The target is large ribosomal subunit protein uL29 from a Candidatus Diapherotrites archaeon.

Target sequence: MKINEIKAMSEQTLQEQVAIFKADLAREKALVAGGTRPDNPGKIKSVRKTIARLLTVLNAKKREEKIKKNKK

Starting nanobody, numbered sequentially along the chain: QVQLVESGGGLVQAGDSLRLSCAASGRTDSISIMGWFRQAPGKERERVASIPIRTGSTDYADSVKGRFTISRDNAKRTLYLQMNTLKPEDTAVYYCAAFAYDGNFYWGQGTQVTVSS

Backbone model:
Amino acid sequence: MKINEIKAMSEQTLQEQVAIFKADLAREKALVAGGTRPDNPGKIKSVRKTIARLLTVLNAKKREEKIKKNKK
Amino acid sequence: QVQLVESGGGLVQAGDSLRLSCAASGRTDSISIMGWFRQAPGKERERVASIPIRTGSTDYADSVKGRFTISRDNAKRTLYLQMNTLKPEDTAVYYCAAFAYDGNFYWGQGTQVTVSS
Repeated sequence: MKINEIKAMSEQTLQEQVAIFKADLAREKALVAGGTRPDNPGKIKSVRKTIARLLTVLNAKKREEKIKKNKK
Repeated sequence: QVQLVESGGGLVQAGDSLRLSCAASGRTDSISIMGWFRQAPGKERERVASIPIRTGSTDYADSVKGRFTISRDNAKRTLYLQMNTLKPEDTAVYYCAAFAYDGNFYWGQGTQVTVSS
């Protein structure tokens, strides 16, 4: 499962990767909207799935940080 | 598809320095972030250092901060890990890794680093 490798990234690194992949998604969507036939028909789905996985791990880390600050 | 090949591992004594290299080939334009991981016997693989390709914002595990330096040579498509002040606790198989825009991690074969006291 690739989720364990993603969990190893820091919160800062995860935020950067989310931004990078969202930009890549926007570029792919613009190519399709412009009438370009996709060379990789599954890429938009794959990039969306990756963004979702990154956000899941990022949000879990943010919850853990909030819990630690509220300890005691 | 990305291929990664590590080199530079070996047997050294505590306090020594060692430099690992990772040559990337194939679809290297598809890489978003590169990094080094390590796995000691009986332990889970852990992150050592990472460097995103576009930003260069290095990130280090606390256990290696101040001793290890990750760097990259764009022209040669090579990732480096300079390891200074090595300790027996640094003994592990070190893996080069890349996370690509296809959502996959790509791994090298690993290079053994052994630090004796």

All structures and binding outcomes here are computed predictions, and none has been measured in an experiment.

The first variant combines p.Ile33Ser in CDR1, p.Pro52Tyr in CDR2 and p.Phe99Ala in CDR3, and is predicted to impair binding. In the starting nanobody, Phe99 lies against the target's Met9, Phe21, Thr50 and Leu54, a largely hydrophobic patch. Alanine keeps only Phe21, and the nanobody settles into a different pose. Ser33 trades isoleucine's contact with target Gln17 for a hydrogen bond to Asp24. Tyr52, replacing a proline that grazed target Glu16 and Gln17, meets Asp24 and Arg27 and hydrogen bonds to Glu28. The new polar contacts probably fail to make up for the lost aromatic packing, though the three changes cannot be separated. The starting design remains the parent sequence.

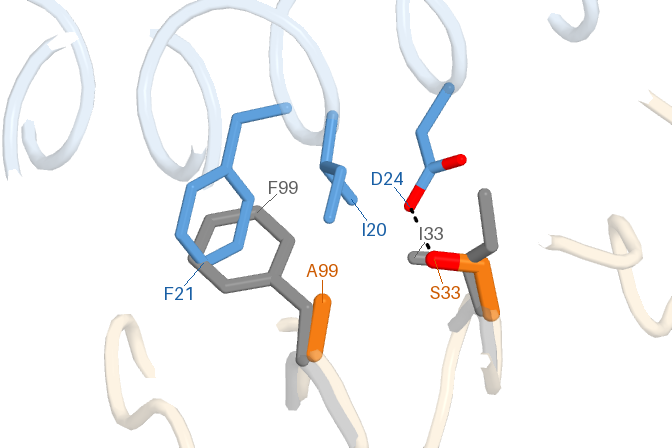
Substitutions p.Phe99Ala and p.Ile33Ser near target Ile20, Phe21 and Asp24, with the old binder laid onto the new pose, old side chains in gray, new ones in orange and target residues in blue. Only one of the repeated predictions is pictured each time, with dashes for its possible hydrogen bonds; the discussion ignores those that don't recur across predictions.

Combining p.Ile33Ala with the CDR3 substitutions p.Ala100Ser and p.Tyr101Met is computed to be favorable. Met101 covers the same target residues as the tyrosine (Ile20, Phe21 and Asp24), so an aromatic ring appears unnecessary there. Ala33 only brushes target Gln17, and position 100 stays at the fringe of Phe21. Elsewhere, the binder gains hydrogen bonds from the Ser32 backbone to Gln17 and from Ser57 to Gln12, and its Arg54 reaches Ile20. Binder Asp59 loses its bond to Thr13, and Phe99 its contact with Thr50. The benefit may come from this small resettling of the loops. All three substitutions enter the parent sequence.

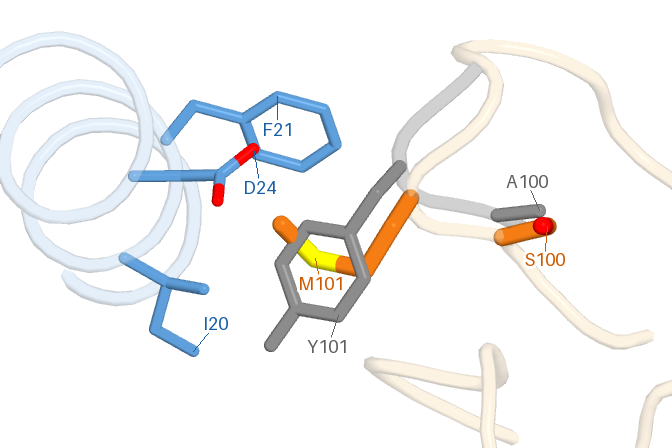
Substitutions p.Tyr101Met and p.Ala100Ser with target Ile20, Phe21 and Asp24.

Next come p.Ala33Gly, p.Ser50Trp in CDR2 and p.Ser100Asp, which together are predicted to impair binding. Trp50 gives up the serine's hydrogen bond to target Thr13 and instead rests against Met9 and Thr13. Binder Asp59 recovers its bond to Thr13, but Pro52 and Thr55 lose their contacts with target Glu16, which suggests that the bulky indole displaces CDR2. Gly33 and Asp100 remain as marginal to the interface as their predecessors, although either could alter its loop. The parent sequence stays as it is.

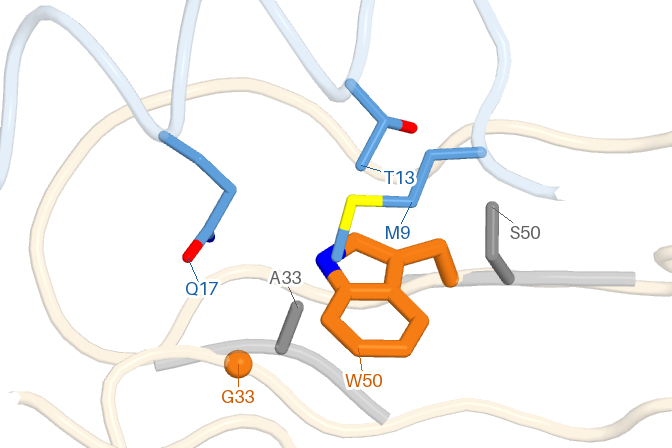
Substitutions p.Ser50Trp and p.Ala33Gly with target Met9, Thr13 and Gln17.

On its own, p.Met101Asn is computed to be strongly unfavorable. Methionine stretches across the target's Ile20, Phe21 and Asp24, whereas the shorter, polar asparagine just skims Phe21. Since tyrosine also covers this surface, the likely requirement is a side chain with enough reach and nonpolar area to shield Ile20 and Phe21. Met101 stays.

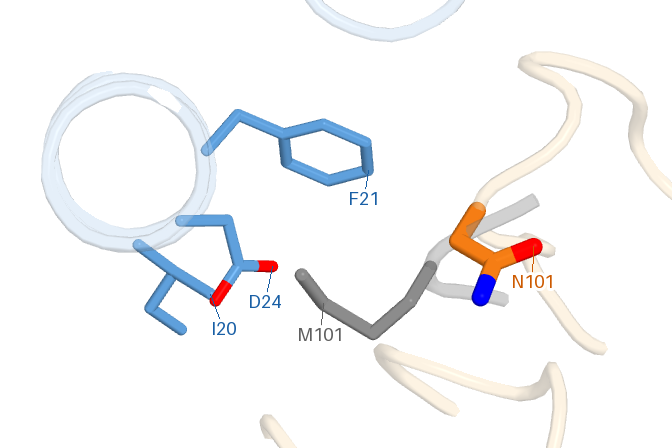
Substitution p.Met101Asn with target Ile20, Phe21 and Asp24.

A variant carrying p.Ala33Ser, p.Phe99Met and, also in CDR3, p.Phe105Leu is predicted to impair binding severely. The modelled placement is too uncertain for new contacts to be read. In the parent sequence, Ala33 is peripheral, but Phe99 contacts target Met9, Gln17, Phe21 and Leu54, while Phe105 covers Glu5, Ile6 and Met9. Both replacements are hydrophobic, so the size and flat shape of the rings may matter as well. The variant is dropped.

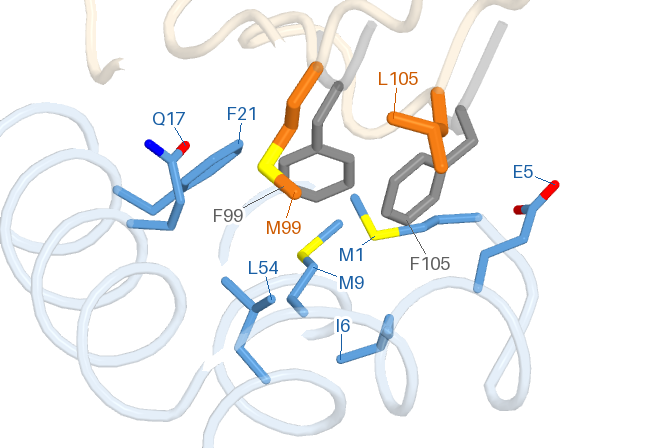
Substitutions p.Phe99Met and p.Phe105Leu with target Met1, Glu5, Ile6, Met9, Gln17, Phe21 and Leu54.

The single CDR2 substitution p.Ile53Ala is predicted to improve binding. Neither isoleucine nor alanine makes a steady contact with the target. The binder even loses the contacts of Pro52 and Thr55 with target Glu16, and that of Arg54 with Ile20. The contacts therefore do not explain the gain, and an effect on loop shape is only a guess. Ala53 joins the parent sequence.

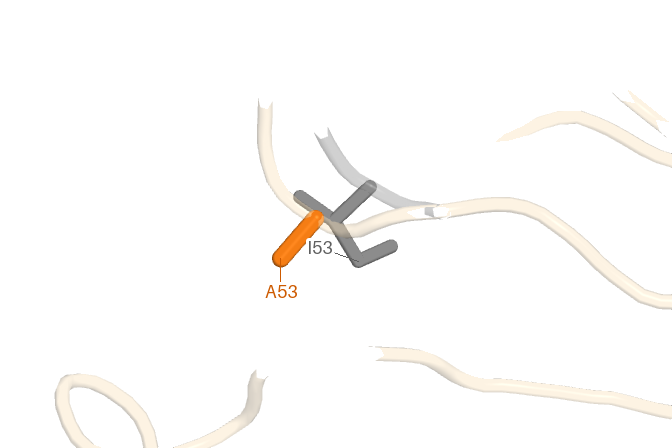
Substitution p.Ile53Ala, with no target residue close enough to be drawn.

With p.Ser50Arg alone, the computed effect is highly unfavorable. The serine hydrogen bonds to target Thr13, while the arginine variant cannot be placed reliably on the target. A long, charged side chain is probably hard to accommodate in the space next to Thr13 and Met9. Ser50 is retained.

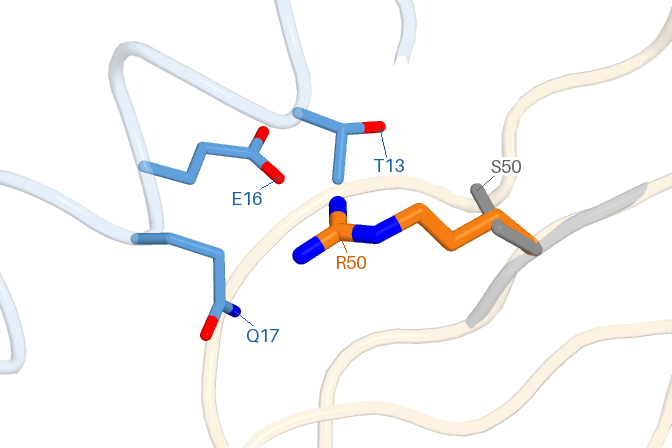
Substitution p.Ser50Arg with target Thr13, Glu16 and Gln17, the variant laid onto the earlier design's pose.

Together, p.Ala33Asp, p.Gly56Ala in CDR2 and p.Phe99Lys are predicted to impair binding greatly. Again no dependable binding geometry emerges. In the parent sequence, Ala33 and Gly56 only graze target Gln17 and Glu16, respectively, whereas Phe99 occupies the patch around Met9, Phe21 and Leu54. Burying a lysine's charge there would be costly and is the likeliest cause, although the other two changes may contribute. None is carried forward.

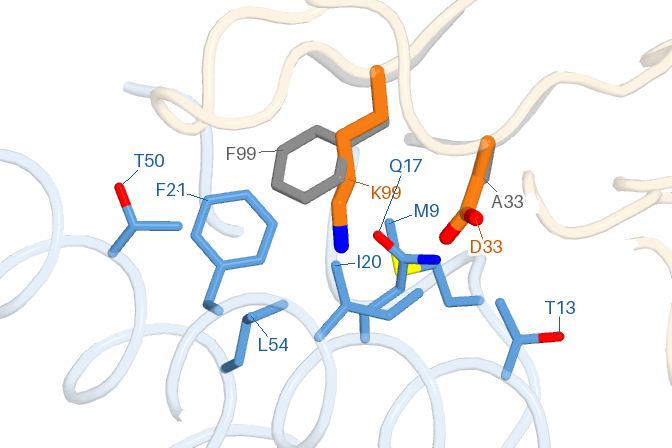
Substitutions p.Phe99Lys and p.Ala33Asp with target Met9, Thr13, Gln17, Ile20, Phe21, Thr50 and Leu54, the variant laid onto the earlier design's pose.

The combination of p.Ser50Ala, p.Ser57Asn in CDR2 and p.Phe99Leu is computed to be unfavorable. Leu99 still meets target Met9, Gln17 and Phe21 but falls short of Leu54. Ala50 has no hydroxyl to bond with target Thr13, while Asn57 preserves the backbone hydrogen bond to Glu16. New contacts appear between binder Arg47 and target Ser10, and from binder Asn104 and Phe105 to target Met1. They apparently do not offset the shallower packing and the missing hydrogen bond, and the parent sequence is unchanged.

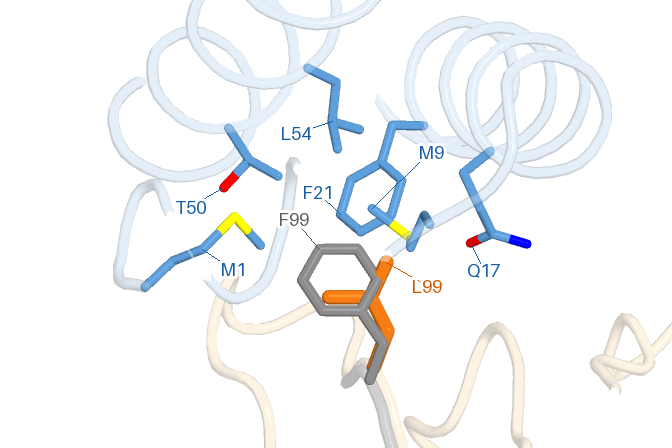
Substitution p.Phe99Leu with target Met1, Met9, Gln17, Phe21, Thr50 and Leu54.

Introducing p.Ala33Leu with the CDR2 substitutions p.Pro52Asn and p.Thr58Ile is predicted to improve binding. Where alanine hardly reached target Gln17, Leu33 nestles against Met9 and Thr13, adding nonpolar contact near Phe99. Asn52 has an amide that can donate a hydrogen bond, which proline lacks, and it forms one with target Glu16. Ile58, like the threonine, only skirts Gln12. Binder Ser32 and Arg54 also pick up target Ile20, and Ser57 gains a hydrogen bond to Glu16. Leu33 and Asn52 are the plausible contributors, though neither is tested alone. This variant becomes the parent sequence.

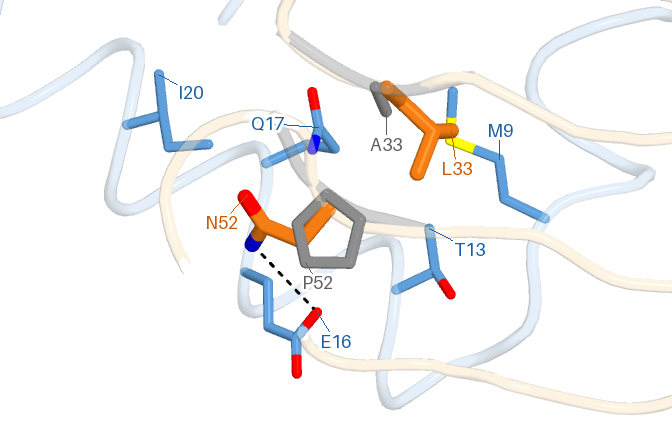
Substitutions p.Ala33Leu and p.Pro52Asn with target Met9, Thr13, Glu16, Gln17 and Ile20.

For p.Ser32Lys in CDR1 with p.Ile58Leu and p.Phe105Trp, the computed outcome is strongly unfavorable. Lys32 keeps the backbone bond to target Gln17 and the contact with Ile20, and adds Phe21 and a salt bridge to Asp24, but it loses the serine's side-chain bond to Gln17. Leu58 gains a backbone hydrogen bond to target Gln12. Trp105 holds target Glu5 and Met9 but misses Ile6, and binder Met101 comes off Ile20. The lysine may be intruding on the surface Met101 needs, or the larger ring may fit poorly. Despite the attractive new bonds, the variant is set aside.

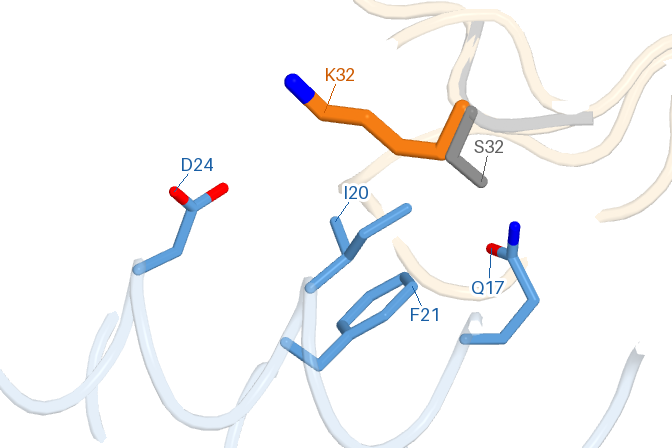
Substitution p.Ser32Lys with target Gln17, Ile20, Phe21 and Asp24.

Predicted binding is essentially unchanged by p.Arg54Glu in CDR2, p.Ser57Asn and p.Ser100Ala. Glu54 leans on target Ile20 as the arginine does, which suggests that this contact uses the aliphatic stem and depends little on charge. Asn57 drops the hydrogen bond to target Gln12 but keeps one to Glu16 and lies against that residue. Ala100 stays at the edge of target Phe21. The parent sequence is kept.

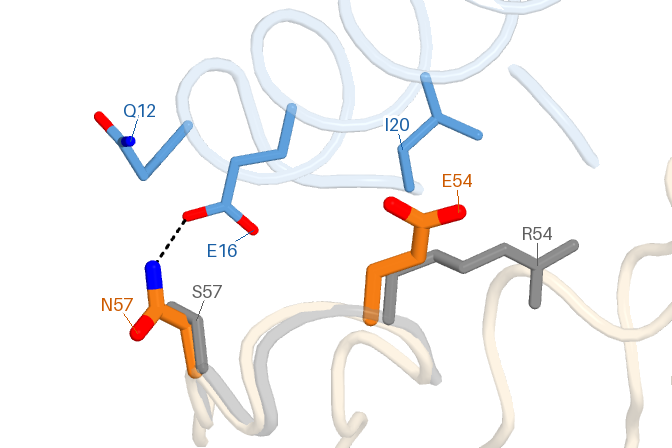
Substitutions p.Ser57Asn and p.Arg54Glu with target Gln12, Glu16 and Ile20.

The variant with p.Ser32Arg, p.Asn52Met and p.Ser100Asp is predicted to impair binding sharply. Its position on the target is uncertain, so only the old contacts can guide an explanation. Arginine replaces the compact serine that bonds to target Gln17, and methionine cannot reproduce the bond from Asn52 to Glu16. Asp100 puts a charge where serine lightly touches target Phe21. Any of these could be responsible, and all are discarded.

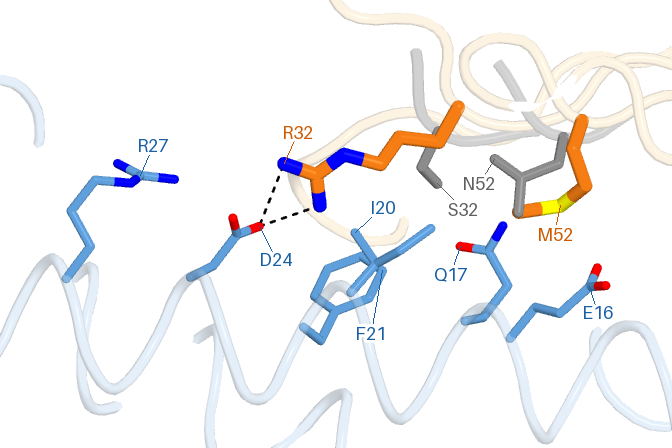
Substitutions p.Ser32Arg and p.Asn52Met with target Glu16, Gln17, Ile20, Phe21, Asp24 and Arg27.

Making p.Ser50Leu, p.Asp59Asn in CDR2 and p.Ser100Asn is computed to be about neutral. In this parent sequence Ser50 only brushes target Thr13, and leucine adds contact with both Met9 and Thr13. Asn59 keeps the hydrogen bond to target Ser10 but loses the one to Thr13, and Asn100 remains peripheral to Phe21. A gain and a loss may be cancelling. Position 50 evidently has room for a medium-sized, uncharged side chain in this setting, but the parent sequence stands.

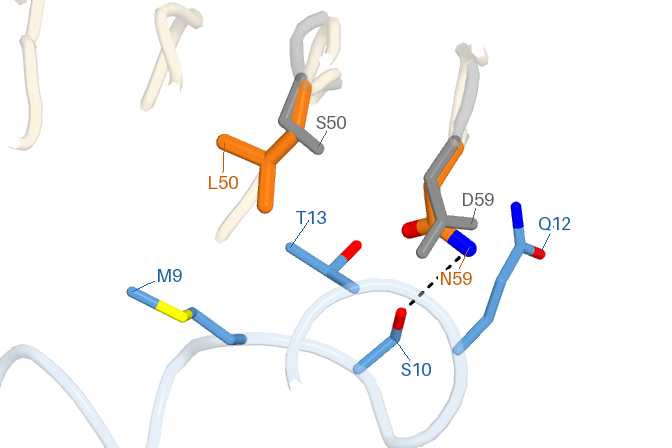
Substitutions p.Asp59Asn and p.Ser50Leu with target Met9, Ser10, Gln12 and Thr13.

Taken together, p.Leu33Ile, p.Phe99Glu and p.Phe105Met are predicted to impair binding heavily. No trustworthy arrangement of the complex results. All three original side chains converge on target Met9, with Leu33 also touching Thr13, Phe99 reaching Phe21, Thr50 and Leu54, and Phe105 covering Glu5 and Ile6. Placing a carboxylate in this cluster while removing both rings probably dismantles the hydrophobic core of the interface. The substitutions are not adopted.

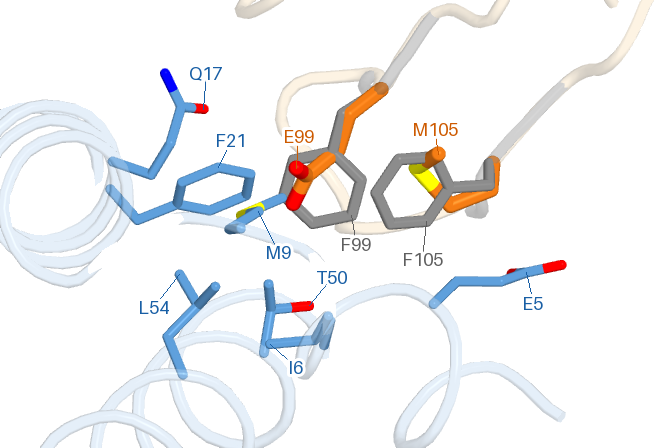
Substitutions p.Phe99Glu and p.Phe105Met with target Glu5, Ile6, Met9, Gln17, Phe21, Thr50 and Leu54, the variant laid onto the earlier design's pose.

The set p.Ser32Arg, p.Ser50Asp and p.Phe105Arg is computed to be very unfavorable. The model cannot settle on a binding mode. Charges now replace the serine bonded to target Gln17, the serine beside Thr13 and the ring over Glu5, Ile6 and Met9. Arginine at 105 might in principle pair with target Glu5, but it would be a poor cover for the nonpolar Ile6 and Met9. The damage cannot be assigned to one change, and the parent sequence is retained.

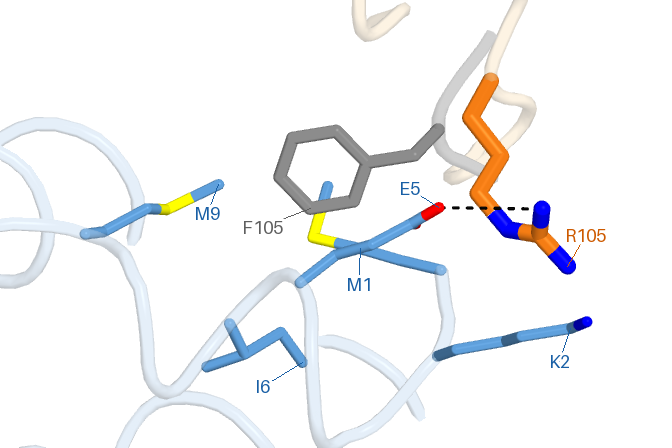
Substitution p.Phe105Arg with target Met1, Lys2, Glu5, Ile6 and Met9.

By itself, p.Ser57Asn makes no appreciable difference to predicted binding. Serine hydrogen bonds to target Gln12 and Glu16, while asparagine bonds to Glu16 alone and rests against it. The exchange seems even, which also makes Asn57 an unlikely cause of the earlier loss alongside Ala50 and Leu99. Ser57 stays.

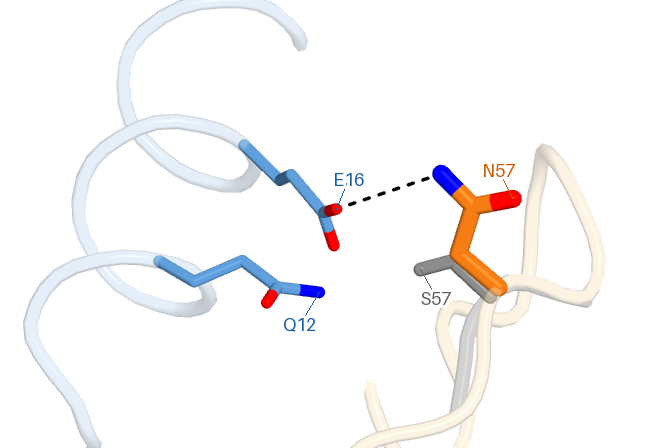
Substitution p.Ser57Asn with target Gln12 and Glu16.

The best design overall differs from the start by p.Ile33Leu, p.Pro52Asn, p.Ile53Ala, p.Thr58Ile, p.Ala100Ser and p.Tyr101Met. It is predicted to bind far better than the starting nanobody, and its interface is modelled with confidence.

Its sequence is: QVQLVESGGGLVQAGDSLRLSCAASGRTDSISLMGWFRQAPGKERERVASINARTGSIDYADSVKGRFTISRDNAKRTLYLQMNTLKPEDTAVYYCAAFSMDGNFYWGQGTQVTVSS

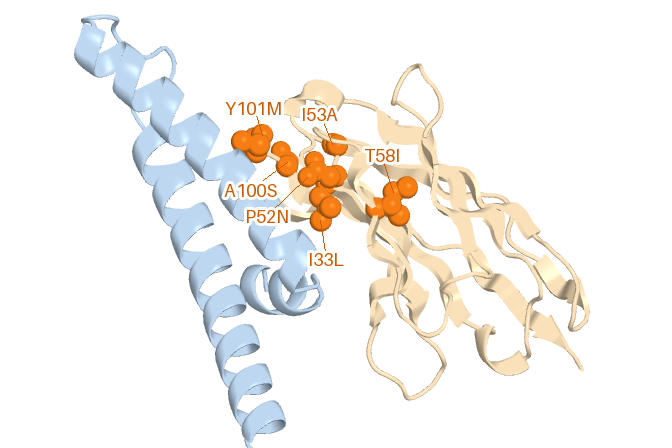
The whole final complex, with the target in pale blue, the binder in pale orange and the side chains that differ from the start as orange spheres.

Against this target, the predictions favor a hydrophobic core around its Met9 and Phe21. Binder Phe99 spans those residues along with Thr50 and Leu54, Phe105 covers Glu5, Ile6 and Met9, and Leu33 closes in on Met9 and Thr13. Every variant that replaces either phenylalanine fares worse, although always with other substitutions present. Position 101 needs a long, mostly nonpolar side chain such as methionine over target Ile20 and Phe21.

Around that core, the predictions favor compact hydrogen-bonding side chains on the binder: Ser32 for target Gln17, Asn52 for Glu16, serine or asparagine at 57 for Glu16, and Asp59 for Ser10 and Thr13. The nanobody's framework helps too, with Phe37 and Arg47 at target Ala8 and Trp107 at Glu5, while CDR3 Asn104 bonds to target Lys2. Alanine is preferred over isoleucine at binder position 53, for reasons the contacts do not reveal. Position 54 appears to accept either charge, and position 100 small uncharged residues.

The clearest things to avoid, each computed in isolation, are asparagine at binder position 101 and arginine at 50. Evidence from combined substitutions also argues against charges at 99 or 105, long basic residues at 32, tryptophan or aspartate at 50 and aspartate at 100. A new salt bridge or hydrogen bond at the rim does not appear to be worth disturbing the nonpolar core.